Changes to a minibinder against the alkaline shock family protein YloU

The target was the alkaline shock family protein YloU from Actinomycetes.

Target sequence: MSTIDQRHAPVNTEPMRQAFAHEAVVAMEADGDIRALGAAITVALCGHWEHDPPCPLAPHHTAAERFGAKIRLRVLFATDPAAEADVRGRIEGALARTGLNGPDGVTTRWQVHSARPSPVREDEAEHAERLVQA

Starting binder: QFLWNQNPATAPYVLNELFEEGYERAKRSERGRERLFDFLRRVVERVRGDPEVSRELRRLLLRLLEEAARLIPGMQEVLEEYRRYVEEMERRQ

Backbone model:
Amino acid sequence: MSTIDQRHAPVNTEPMRQAFAHEAVVAMEADGDIRALGAAITVALCGHWEHDPPCPLAPHHTAAERFGAKIRLRVLFATDPAAEADVRGRIEGALARTGLNGPDGVTTRWQVHSARPSPVREDEAEHAERLVQA
Amino acid sequence: QFLWNQNPATAPYVLNELFEEGYERAKRSERGRERLFDFLRRVVERVRGDPEVSRELRRLLLRLLEEAARLIPGMQEVLEEYRRYVEEMERRQ
Repeated sequence: MSTIDQRHAPVNTEPMRQAFAHEAVVAMEADGDIRALGAAITVALCGHWEHDPPCPLAPHHTAAERFGAKIRLRVLFATDPAAEADVRGRIEGALARTGLNGPDGVTTRWQVHSARPSPVREDEAEHAERLVQA
Repeated sequence: QFLWNQNPATAPYVLNELFEEGYERAKRSERGRERLFDFLRRVVERVRGDPEVSRELRRLLLRLLEEAARLIPGMQEVLEEYRRYVEEMERRQ
């Protein structure tokens, strides 16, 4: 067997990812668990049993901040630009759900008021790069 | 990296939802039962292999295995081994 490596530099076959953001405003009662929103999004993006992690379609992070009866939601995600529309559609589909059962047996319900693309912010650049590299 | 490593705080919700979807399929077919069995076995492996898993997630998985074992007889052995693991982890606290 030869011990000489004849290979040149490896060919990069990884998907070419870029970072994107999506934001939403959601109505939720005060006793609803805001964790449910991020979970619905993760299930929609990565929630097939056949996948091993990481999320092959779109590594992502969901931030949710409550303001009274409304939640401001921001999803930072990394995906192939050709898949951007698919990912945004899945996020919007997750938000269109009526709710999600919690691990405690209590259902959190919500109503999306608005959702739209948003540019990645300057203060998100480092986090965005980590998602791209994931 | 496991599916819920995207945001560990949401992991119990993600696991619960995936279980509910799988449990419904398992009620309807042997193939569904096989897939749920394989899924839960992989989750057990990942939970046992990750010391950063929350107590909430560990306990949730125990409850889900108990529910699955009522439908899938082969799950009982997985459940018993995992229950011992959870008891050991809680004794260390």

Every structure and binding effect described here was predicted by computation, not measured.

The first variant, p.Arg46Lys in the binder's second helix, left predicted binding about the same. Arg46 had formed a salt bridge with target Asp52, whereas lysine kept the charge but found no steady partner. The bridge seemed dispensable, and the starting design remained the current lead.

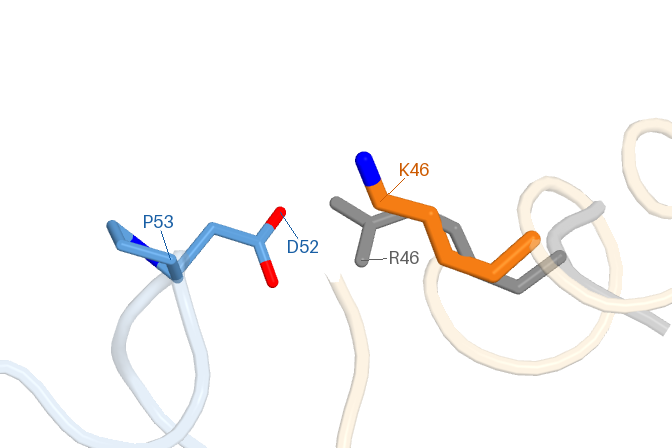
The p.Arg46Lys change near target Asp52 and Pro53, with the old side chain gray, the new one orange and target residues blue. Only one of the repeated predictions is pictured each time, with dashes for its possible hydrogen bonds; the text counts only contacts that most of the models share.

Together, p.Tyr13Phe and p.Glu21Gln in the first helix were expected to enhance affinity. Phenylalanine lost tyrosine's hydrogen bond to target Asp33 but still lay against Asp33, Arg35, Ala36, Ala39, Leu100, Gly102 and Pro103, a largely nonpolar patch that may suit a ring without a hydroxyl. Position 21 only grazed target Val43 and Trp49 before and after, while binder Leu18 gained contact with Val43. Neither change could be credited alone, and both entered the current lead.

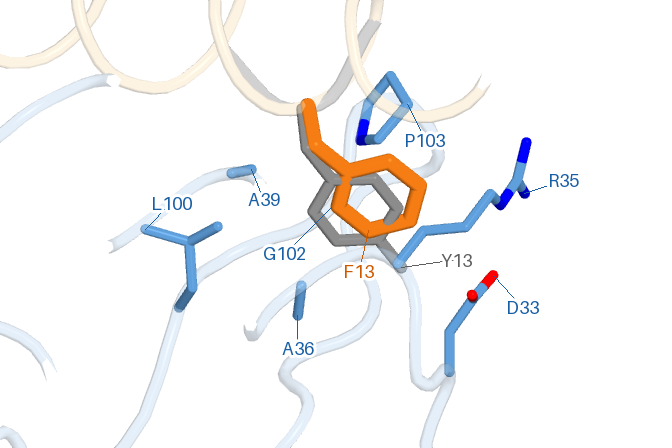
The p.Tyr13Phe change among target Asp33, Arg35, Ala36, Ala39, Leu100, Gly102 and Pro103.

With p.Glu20Phe, predicted binding hardly moved. Glu20, in the first helix, had hydrogen-bonded to target Asn101, and the ring made no lasting contact in its place. That bond apparently contributed little.

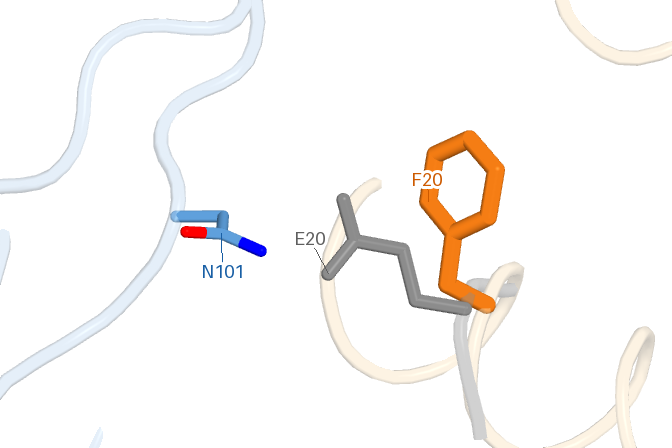
The p.Glu20Phe change beside target Asn101.

Combining p.Glu17Ala and p.Leu18Tyr in the first helix was expected to hurt. Glu17 had rested on target Val43 and Leu100 and formed a salt bridge with Arg97. Alanine lost the bridge and scarcely reached the other two. Tyr18 kept Val43 but traded Gly47 for His48 and Trp49. Either the lost bridge or the bulkier ring could have been responsible.

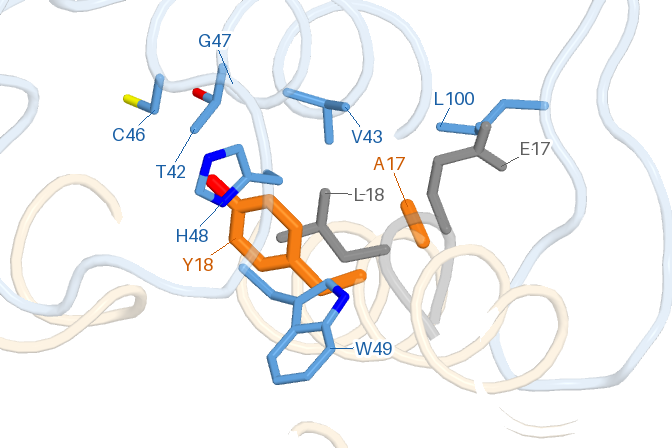
The p.Glu17Ala and p.Leu18Tyr changes near target Val43, Gly47, His48, Trp49 and Leu100.

The pair p.Phe2Leu and p.Ala9Tyr made little predicted difference. In the N-terminal loop, leucine gave up phenylalanine's contact with target Cys46. In the first helix, Tyr9 leaned on target Arg35, which alanine had only brushed. Binder Gln6 also lost its hold on target His60, so gains and losses may have cancelled.

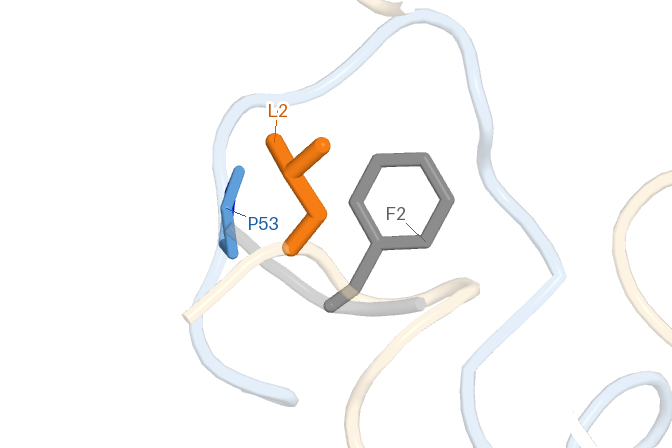
The p.Phe2Leu change near target Pro53, with the old binder overlaid on the new pose.

Predicted affinity was also similar with p.Thr10Gln and p.Arg35Met. Gln10, in the first helix, kept threonine's contacts with target Arg35 and Gly38 but not Ala39. In the second helix, methionine settled against target Trp49, which the binder's arginine had only skimmed. The N-terminal loop rearranged too, with Gln6 hydrogen-bonding to target His127 instead of His60.

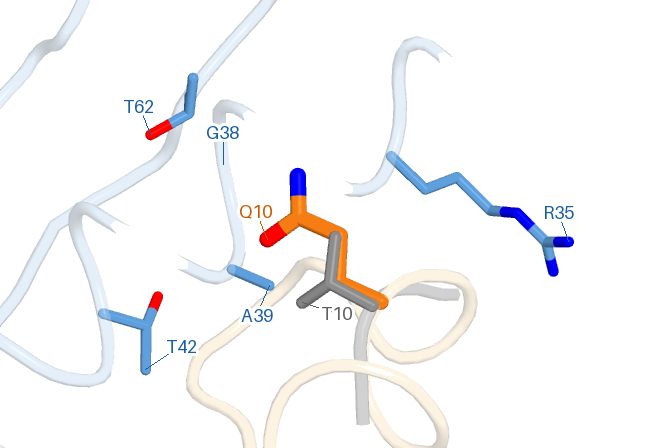
The p.Thr10Gln change near target Arg35, Gly38, Ala39, Thr42 and Thr62.

Predicted binding was weaker for p.Glu17Leu with p.Arg35Val. Leucine preserved the contacts with target Val43 and Leu100 but could not form the salt bridge to Arg97. Valine touched target Trp49, as methionine had. Both variants lacking Glu17 had now fared worse, suggesting that its charge mattered, although neither changed it alone.

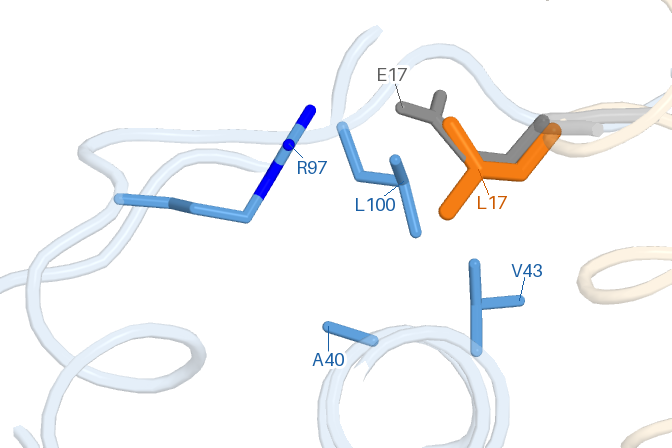
The p.Glu17Leu change among target Ala40, Val43, Arg97 and Leu100.

Introducing p.Asn7Thr and p.Thr10Trp was expected to reduce affinity. Loop residue 7 went from grazing target Thr62 to touching target Arg35. Trp10 hydrogen-bonded to target Asp33 and spread over the patch occupied by binder Phe13. The pose shifted, and Phe13 lost target Asp33 and Arg35. The two rings probably competed for one site, though the loop change may have contributed.

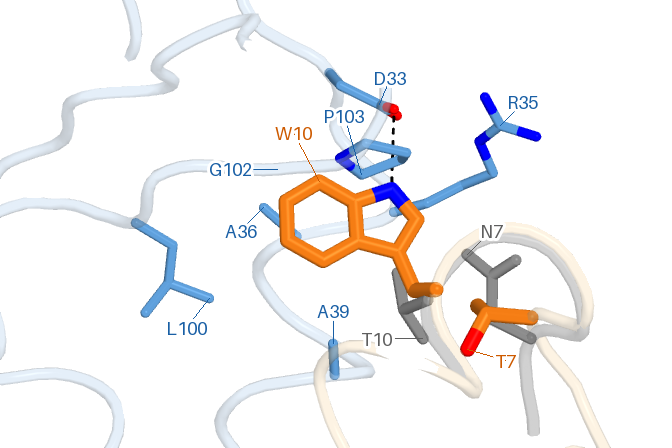
The p.Asn7Thr and p.Thr10Trp changes near target Asp33, Arg35, Ala36 and Pro103, with the old binder overlaid on the new pose.

A variant carrying p.Leu18Gln and p.Phe39Leu had weaker predicted binding. Gln18 left target Val43 and Gly47 for Trp49. In the second helix, Leu39 lost phenylalanine's contact with Trp49 and only just reached target Glu50. Each change removed nonpolar contact, so either might have explained the result.

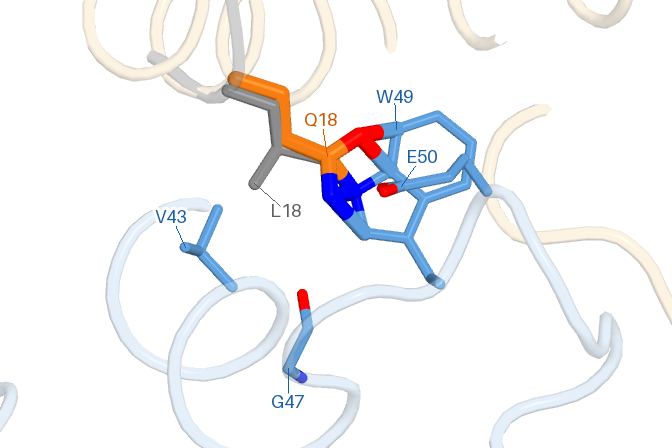
The p.Leu18Gln change near target Val43, Gly47, Trp49 and Glu50.

No clear effect was predicted for p.Phe19Val. Neither side chain at this first-helix position engaged the target consistently. Binder Gln6 lost its contacts with target His60, at no evident cost.

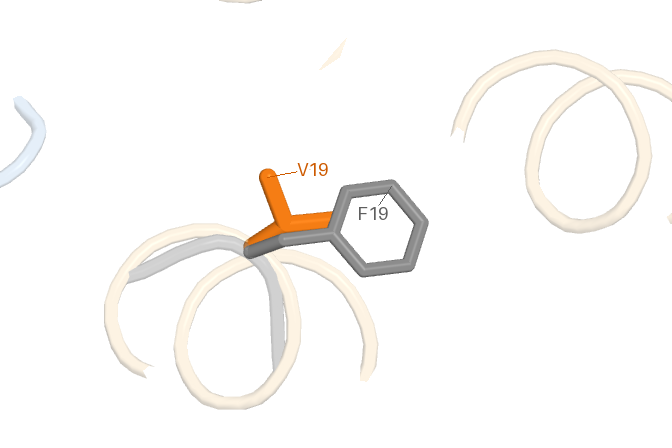
The p.Phe19Val change, with no target residue close enough to draw.

The change p.Pro12Asn was expected to be roughly neutral. Both residues sat against target Pro103 from the first helix, so that contact did not seem to need proline. The salt bridge between binder Glu56 and target Arg35 also disappeared.

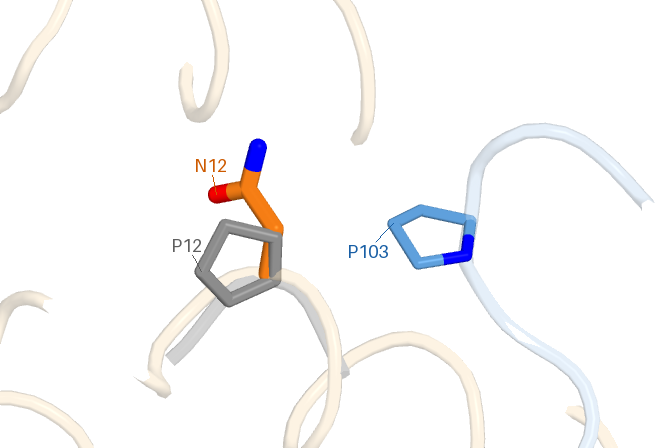
The p.Pro12Asn change beside target Pro103.

Enlarging a ring with p.Phe39Trp left predicted affinity essentially unchanged. Tryptophan lay against target Trp49 just as phenylalanine had, suggesting that either aromatic would serve. Binder Arg42 and Arg46 gained polar links to the target's Trp49 backbone and Asp52, respectively, while binder Glu56 lost its salt bridge.

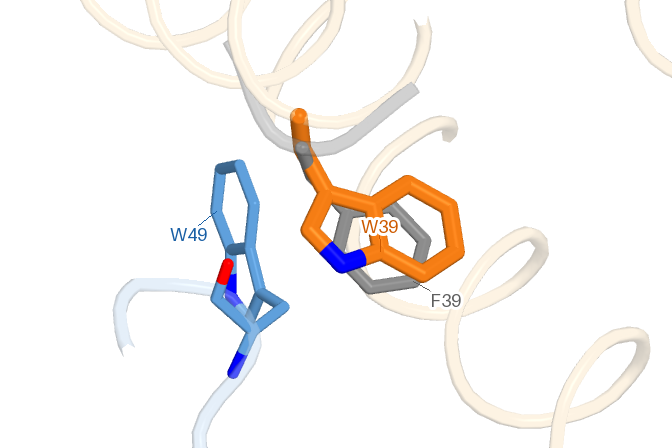
The p.Phe39Trp change against target Trp49.

On its own, p.Leu18Gln was expected to hurt. Leucine had fitted against target Val43 and Gly47, whereas glutamine made only glancing contact with Gly47 and Trp49. A polar amide was probably a poor match for this nonpolar spot, and it could have accounted for the earlier loss alongside p.Phe39Leu.

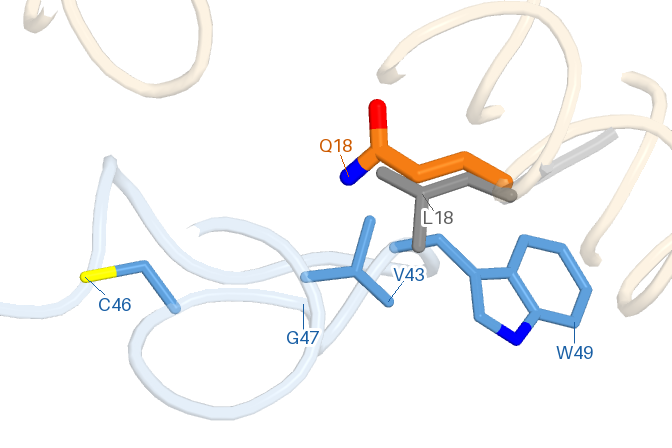
The single p.Leu18Gln change near target Val43, Cys46, Gly47 and Trp49.

Predicted binding was stronger with p.Gln6Glu in the N-terminal loop. Gln6 had contacted only target His60. Glu6 formed a backbone-to-backbone hydrogen bond with His60, lay against His61 and Leu131, and hydrogen-bonded to His127. Binder Trp4 gained contacts with target Cys46, Pro53 and the His51 backbone, although binder Thr10 and Pro12 lost some of theirs. A carboxylate may suit these histidines, but glutamine had once reached His127 without a net gain, so the reseated loop probably mattered too. This variant became the current lead.

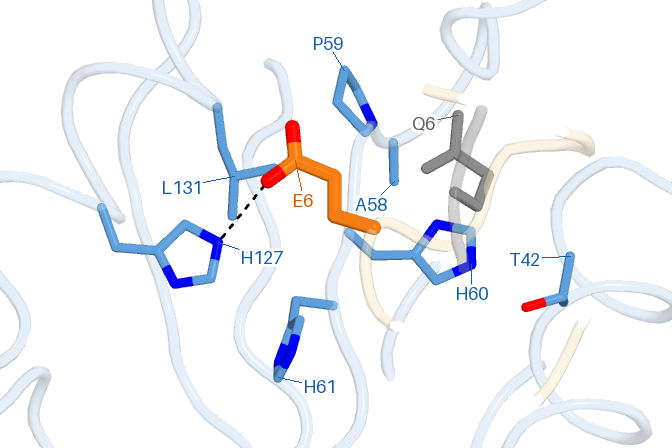
The p.Gln6Glu change near target His60, His61, His127 and Leu131.

Next, p.Asn16His was expected neither to help nor to hurt appreciably. From the first helix, Asn16 had hydrogen-bonded to the backbone of target Asn101 and Gly102. Histidine kept the bond to Asn101 and rested along Asn101, Gly102 and Pro103, apparently an even exchange.

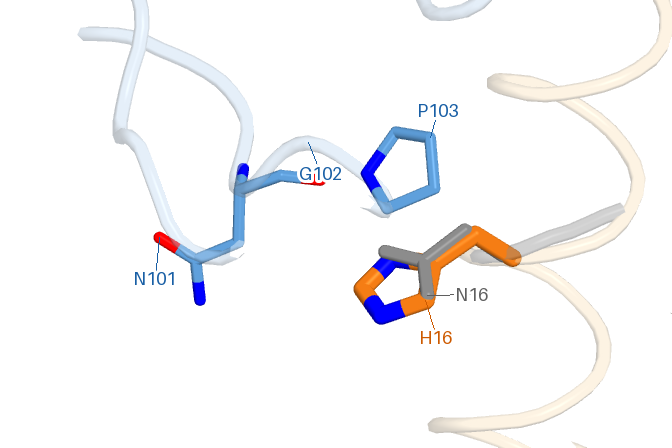
The p.Asn16His change beside target Asn101, Gly102 and Pro103.

Reversing a charge with p.Asp38Arg brought no clear shift in predicted affinity. Asp38, in the second helix, had no steady target partner, while arginine formed a salt bridge with target Glu50. The new contact did not translate into a gain, perhaps because water competes well for surface charges.

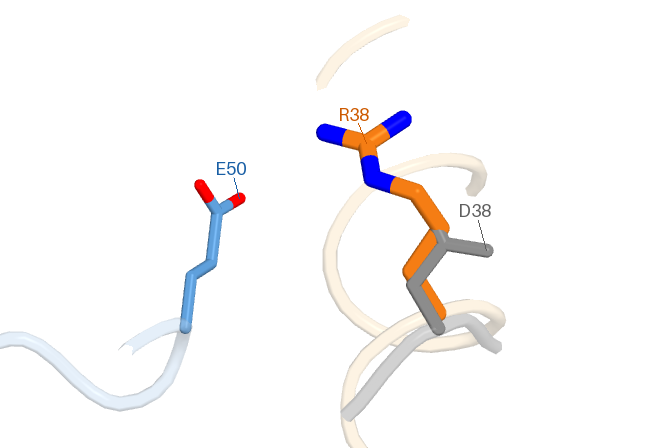
The p.Asp38Arg change beside target Glu50.

The best design overall carried p.Gln6Glu, p.Tyr13Phe and p.Glu21Gln. Its predicted binding was far stronger than the starting binder's, and its interface was modelled with confidence.

Final binder: QFLWNENPATAPFVLNELFEQGYERAKRSERGRERLFDFLRRVVERVRGDPEVSRELRRLLLRLLEEAARLIPGMQEVLEEYRRYVEEMERRQ

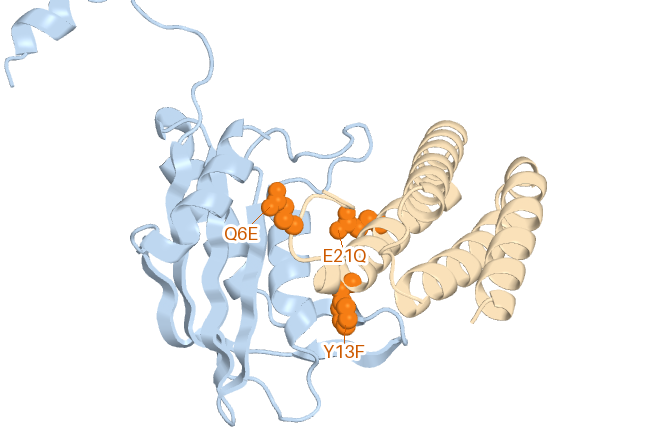
The final complex, with the target pale blue, the binder pale orange and side chains that differ from the start as orange spheres.

Against this target, the predictions favored a first helix carrying Phe13 on the patch around target Ala36, Leu100 and Pro103, and nonpolar Leu18 against target Val43 and Gly47. Phe13 was only tested together with Gln21. An acidic residue at binder position 17, facing target Arg97, also appeared valuable. In the N-terminal loop, they favored Glu6 near target His60, His61 and His127, with binder Trp4 lying by target Cys46 and Pro53. Either phenylalanine or tryptophan at binder position 39 suited target Trp49.

The predictions argued against glutamine at binder position 18 and, less directly, against removing the charge at 17 or crowding Phe13 with a large ring at 10. The changes tried at binder positions 12, 16, 19, 20, 38 and 46 were tolerated, but offered no predicted advantage.